# Tuning a minibinder against a Helicobacter acylphosphatase

The target is an acylphosphatase from an unclassified Helicobacter.

Target sequence: MTYHILATGKVQGVGFRNMTERLAKLLNLKGTVQNLENGQVEIYINADEKDLESLKASLFEGNSKSRLDKLDCKVIDDIDFEDFVVLR

Starting binder: MSEREFEELLRELKRIIRRYMEEAKREPGESEEERRRRARLLHLLIRAYLMAFESPEAFERALRRARRRADEPELRSVLDRLLEFLRRQ

Predicted starting complex, target first:
Amino acid sequence: MTYHILATGKVQGVGFRNMTERLAKLLNLKGTVQNLENGQVEIYINADEKDLESLKASLFEGNSKSRLDKLDCKVIDDIDFEDFVVLR
Amino acid sequence: MSEREFEELLRELKRIIRRYMEEAKREPGESEEERRRRARLLHLLIRAYLMAFESPEAFERALRRARRRADEPELRSVLDRLLEFLRRQ
Repeated sequence: MTYHILATGKVQGVGFRNMTERLAKLLNLKGTVQNLENGQVEIYINADEKDLESLKASLFEGNSKSRLDKLDCKVIDDIDFEDFVVLR
Repeated sequence: MSEREFEELLRELKRIIRRYMEEAKREPGESEEERRRRARLLHLLIRAYLMAFESPEAFERALRRARRRADEPELRSVLDRLLEFLRRQ
């Protein structure tokens, strides 16, 4: 499945994208992460439900600098990602 | 212990995390309690791996929490050696 995820909170300028990339690579998940102009972080990820729940739990625990207030997740039409990429 | 050995131990930890993820997918019929215990250990291992790149204090705390729950000798050895590395810093 492919998930579209919007992260809301103190998530830009605090290493959140780098943590997301490291976590996705650890879990062997493909997709993208990008800062949005509205202050959110956008994630596209190829995952099953178990891997998604692991990803979400770790993102909510976060790092010492971030504060995640909300994740909005929905299933979308499949996109086959080959790698996990941080978009600028 | 050298930087090279530390990096090797982190690679071993990553390998064990991925193996546990595979094992969790092969055991879909386990009881809910067993699933929760496996998920808690796996979460703590993921947390430890991520904190290695954040702070020594958070890394050590996550390692100790995972160590208290680790039963497999290979995992216990990796965690103990990582904790020893931190003690000598």

All structures and effects on binding described here come from computation rather than measurement.

## The contacts at target E61 and L26

Round 1 makes R47→H in the binder's helix 2, which is predicted to be strongly beneficial. Arginine forms a salt bridge with target E61 and a hydrogen bond to the backbone of target G62, whereas histidine only rests against E61. Elsewhere, binder H43 gains packing on E61, binder R65 forms a salt bridge to it, and binder L50 reaches target M19. The compact ring may let its neighbors settle closer. This design becomes the baseline.

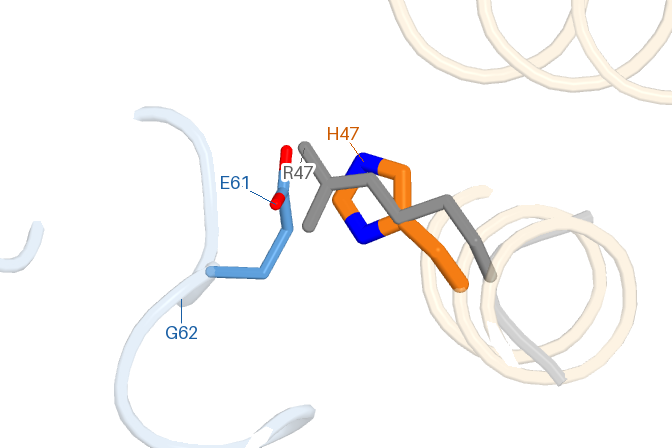
R47→H beside target E61 and G62, with the old side chain in gray, the new one in orange and target residues in blue. Only one of the repeated predictions is pictured each time, with dashes for its possible hydrogen bonds; the discussion ignores those that don't recur across predictions.

Round 2 tries I17→F + R38→H, and predicted affinity is much lower. In the baseline, I17 on binder helix 1 lies against target L26, while binder R38 has no consistent partner on the target. The variant cannot be placed reliably. Phenylalanine may crowd L26, but either mutation could be responsible.

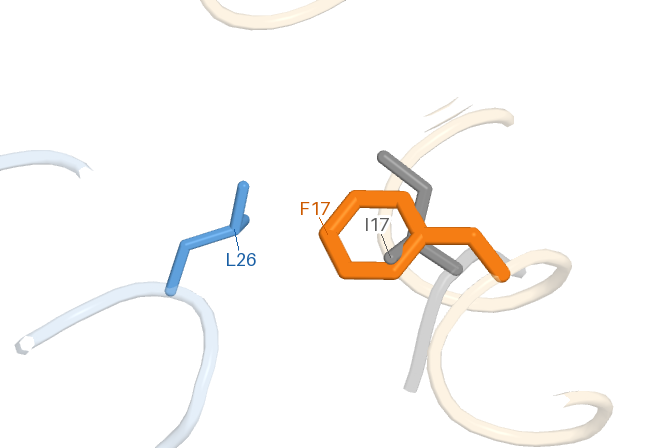
I17→F next to target L26.

In round 3, H43→Y is predicted to weaken binding greatly. Binder H43 touches target A57 and E61 and hydrogen-bonds to the latter. With tyrosine, no dependable binding arrangement emerges, perhaps because the longer side chain cannot make that bond in the same space.

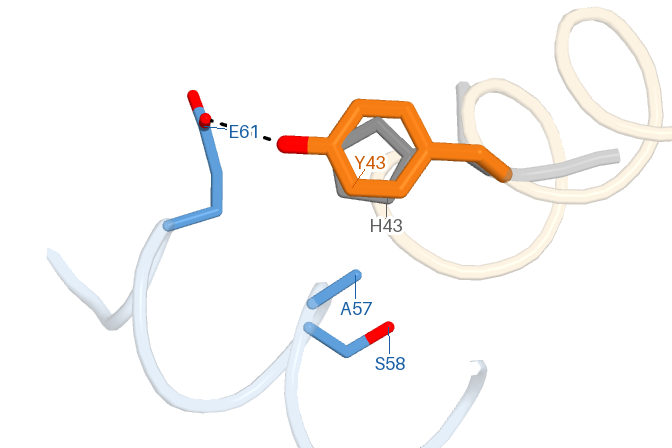
H43→Y with target A57, S58 and E61.

## Helix 2 along the target's G62–S64 loop

Round 4 introduces E54→H, with a strongly negative predicted effect. Binder E54 leans on target N63, and with histidine the geometry of the complex becomes uncertain. This spot may prefer an acidic side chain, although the glutamate makes no salt bridge to the target.

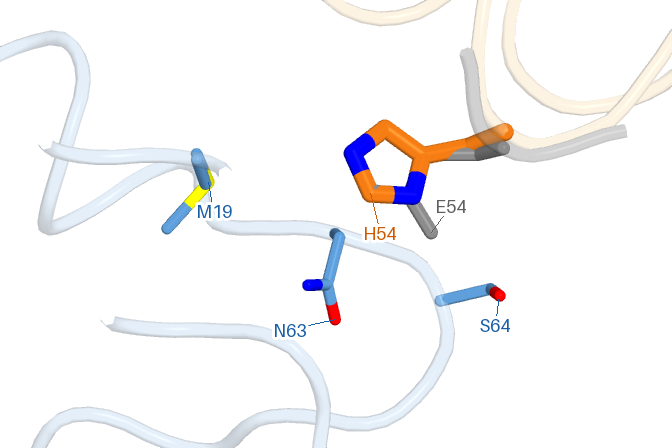
E54→H near target M19, N63 and S64.

Round 5, H47→R + F53→Y, is expected to reduce affinity. Arginine recovers its bonds to target E61 and G62, while tyrosine loses the phenylalanine's contact with target R22. Binder M21 and I46 gain packing, but contacts with target M19 and N63 disappear. Given round 1, arginine is the likely culprit, and the tyrosine's own effect is unclear.

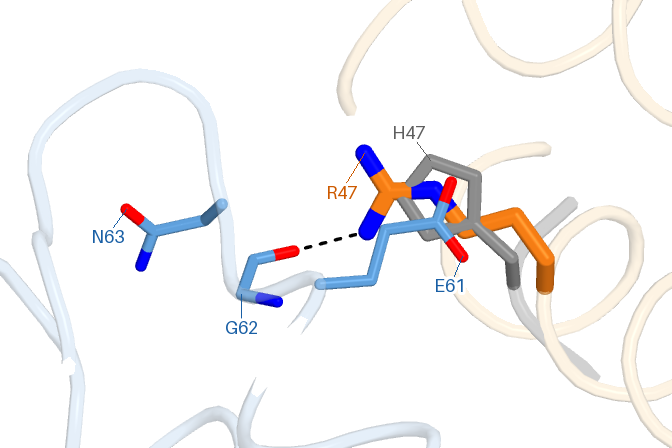
H47→R alongside target E61, G62 and N63.

## Around the target's M19–L27 helix

Round 6 brings K14→A, which is predicted to strengthen binding considerably. The binder's lysine lies against target L26, which alanine only grazes. Binder R18 loses its hydrogen bond to the backbone of target K25, while binder I46 gains contact with target L27. Removing a long, charged side chain may help the hydrophobic surfaces meet. A14 joins H47 in the baseline.

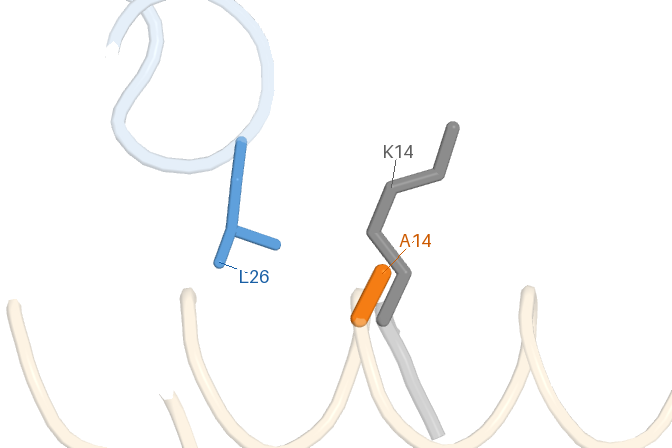
K14→A beside target L26.

Round 7 applies H47→R + F53→Y to this new baseline, where the pair is predicted to be strongly deleterious. Arginine again bonds to target E61 and G62, and tyrosine scarcely reaches target R22. The binder's backbone gains hydrogen bonds to R22, but packing against target M19, L27 and N63 is lost. The added polar bonds apparently do not make up for it.

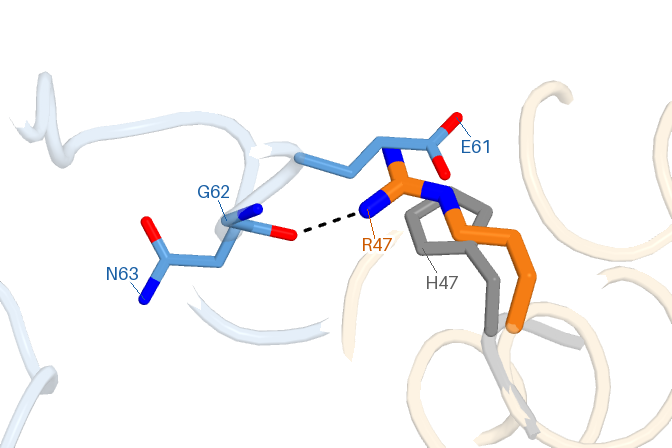
H47→R with target E61, G62 and N63.

With L50→I in round 8, predicted affinity is lower. Both side chains touch target M19, R22 and L23, but binder I46 slips off target L27. Isoleucine branches closer to the backbone, which may alter how helix 2 sits.

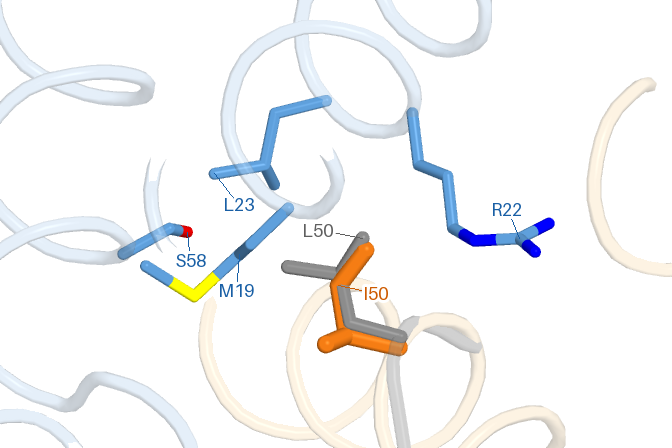
L50→I among target M19, R22, L23 and S58.

Round 9 tests L50→K, and the predicted effect is strongly negative. No trustworthy placement of the binder emerges. The leucine's site, formed by target M19, R22 and L23, probably suits lysine poorly because it would put a positive charge among nonpolar side chains and next to an arginine.

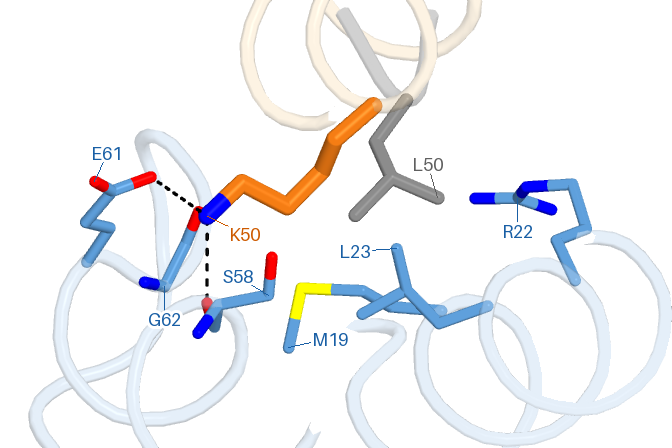
L50→K with target M19, R22, L23, S58, E61 and G62.

## The hydrophobic center and its polar edges

In round 10, E54→K is expected to reduce affinity sharply. The binder glutamate that meets target N63 gives way to the opposite charge, and the binding mode becomes unclear. Together with round 4, this suggests a preference for an acid beside the loop.

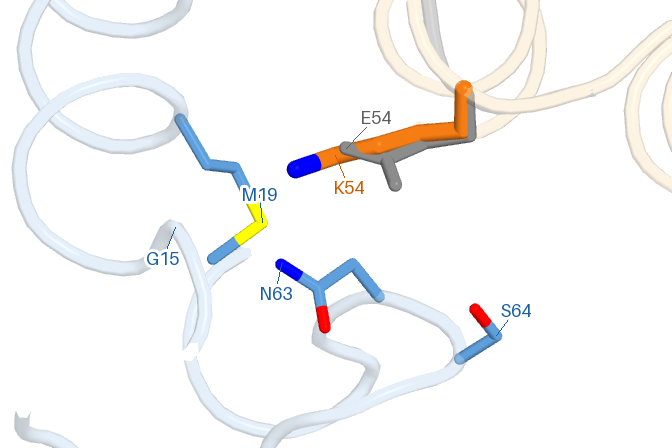
E54→K, overlaid on the earlier design's pose, with target G15, M19, N63 and S64.

Round 11 makes I46→A, and predicted affinity is far lower. Binder I46 nestles against target L26 and L27, whereas alanine only brushes target L23, L26 and S58. A methyl group seems too small to fill this hydrophobic space.

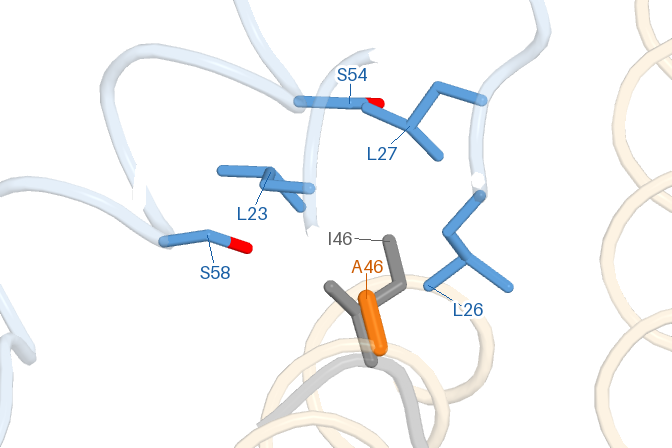
I46→A facing target L23, L26, L27, S54 and S58.

Round 12 combines M21→Q + E54→D and is expected to enhance affinity. Binder Q21 keeps the methionine's contact with target L27, adds packing on target D51, and hydrogen-bonds to both D51 and the L27 backbone. Binder D54 trades target N63 for S64, bonding to its side chain and backbone. Binder R35 also ends up near the like-charged target K50.

Both mutations add plausible polar interactions, so neither can take the credit alone. Both enter the baseline.

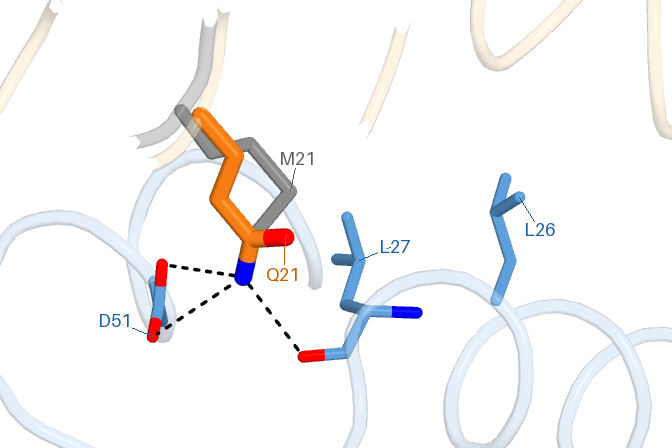
M21→Q near target L26, L27 and D51.

Y49→V, in round 13, is predicted to be highly deleterious. Valine still touches target L26, as tyrosine does, but binder Q21 loses its hold on target L27 and binder H43 loses its hydrogen bond to target E61. The large ring may brace the binder at an angle that supports those other contacts.

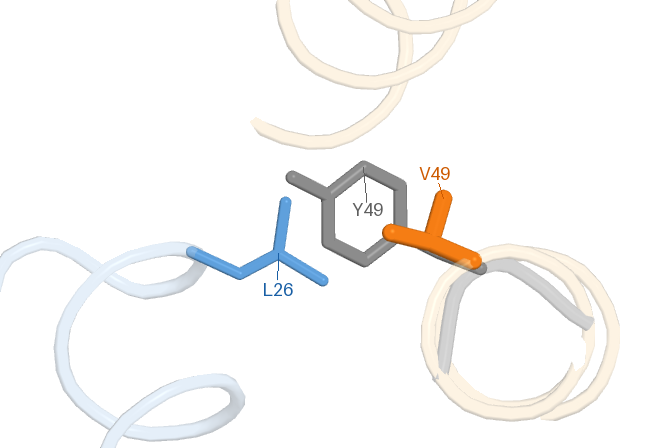
Y49→V against target L26.

Round 14 pairs A14→L + D54→E and is predicted to weaken binding substantially. Leucine packs against target L26, and binder R18 regains its bond to the backbone of target K25, much as with the original lysine. Glutamate gives up the hydrogen bonds to target S64 and returns to N63, while binder L50 loses target M19. Bulk at position 14 and extra length at 54 could each contribute.

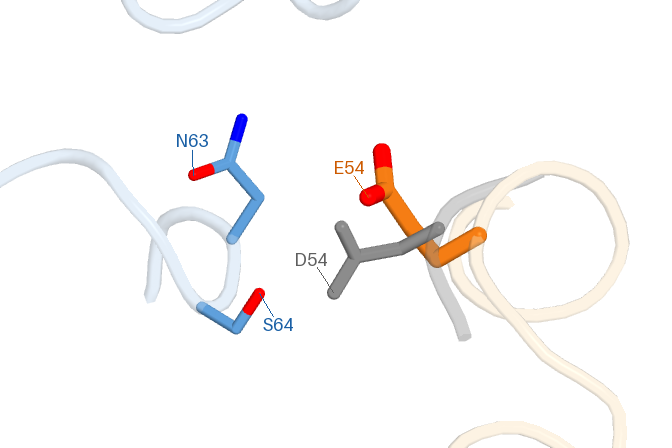
D54→E beside target N63 and S64.

## The middle of helix 2

For round 15, I46→L + L50→A, the predicted effect is strongly negative. Binder L46 keeps target L26 and L27 and adds target L23 and S54, but binder A50 retains only L23, losing target M19 and R22. Binder H47 gains a bond to the backbone of target G62, and binder D54 loses packing on target S64. A gap at position 50 is a plausible cause, though neither mutation is tested alone.

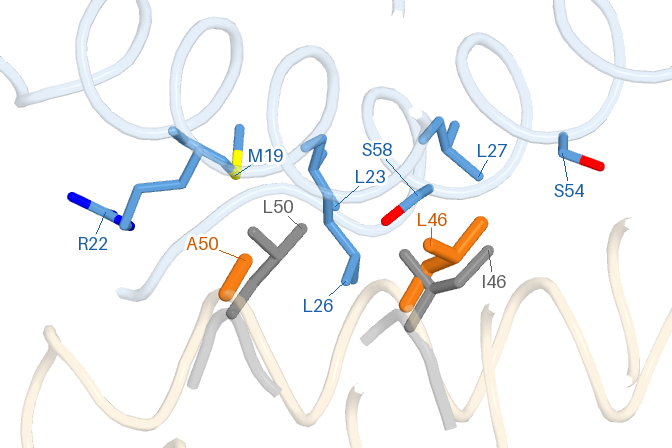
I46→L + L50→A with target M19, R22, L23, L26, L27, S54 and S58.

Round 16, R35→N + I46→V, is predicted to be about neutral. Asparagine removes the positive charge near target K50 and finds no lasting contact, while valine keeps target L26 but loses L27. The effects may cancel, or both may be small. The baseline stays as it is.

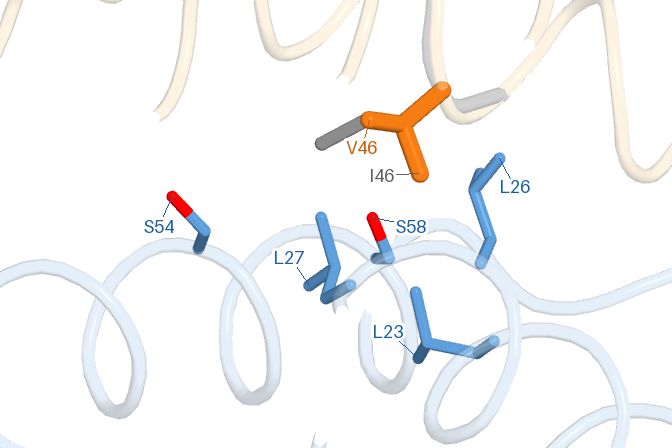
I46→V facing target L23, L26, L27, S54 and S58.

Round 17 tries H47→L, and predicted affinity is lower. Leucine still rests on target E61, and binder D54 picks up target N63, but the salt bridge from binder R65 to E61 is gone. Being both compact and polar, histidine may suit this charged neighborhood better than leucine or arginine.

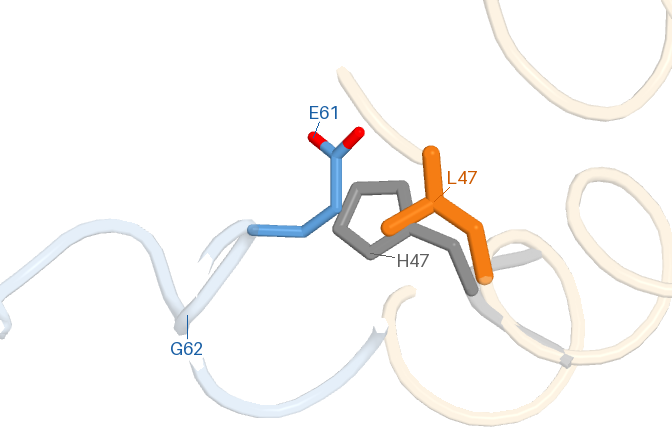
H47→L next to target E61 and G62.

## What this target wants from a binder

The best design overall comes from round 12. It carries K14→A + M21→Q + R47→H + E54→D, with a confidently modelled interface and much higher predicted affinity than the start.

Final binder: MSEREFEELLRELARIIRRYQEEAKREPGESEEERRRRARLLHLLIHAYLMAFDSPEAFERALRRARRRADEPELRSVLDRLLEFLRRQ

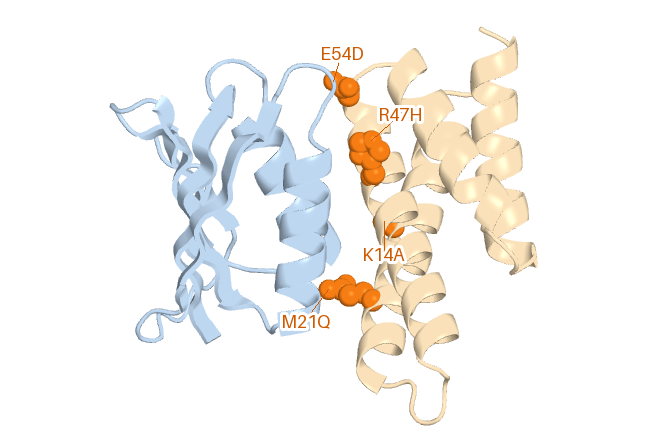
The final complex, with the target in pale blue, the binder in pale orange and side chains that differ from the start as orange spheres.

The predictions favor a hydrophobic center covering target M19, L23, L26 and L27. On the binder, that means leucine at 50, tyrosine at 49 and isoleucine at 17 and 46, with valine tolerated at 46 alongside R35→N. Position 14 does best with a small side chain.

Around that center, they favor closely fitting polar groups: binder histidines at 43 and 47 against target E61, with binder R65 supplying the salt bridge. Glutamine at 21 and aspartate at 54 are favored as a pair, hydrogen-bonding to target D51 and S64 respectively.

The predictions argue against alanine at binder position 46, valine at 49, isoleucine or lysine at 50, tyrosine at 43, and histidine or lysine at 54. They also disfavor leucine and arginine at 47. Arginine makes more direct bonds there than histidine does, so a side chain is best judged by what happens across the whole interface.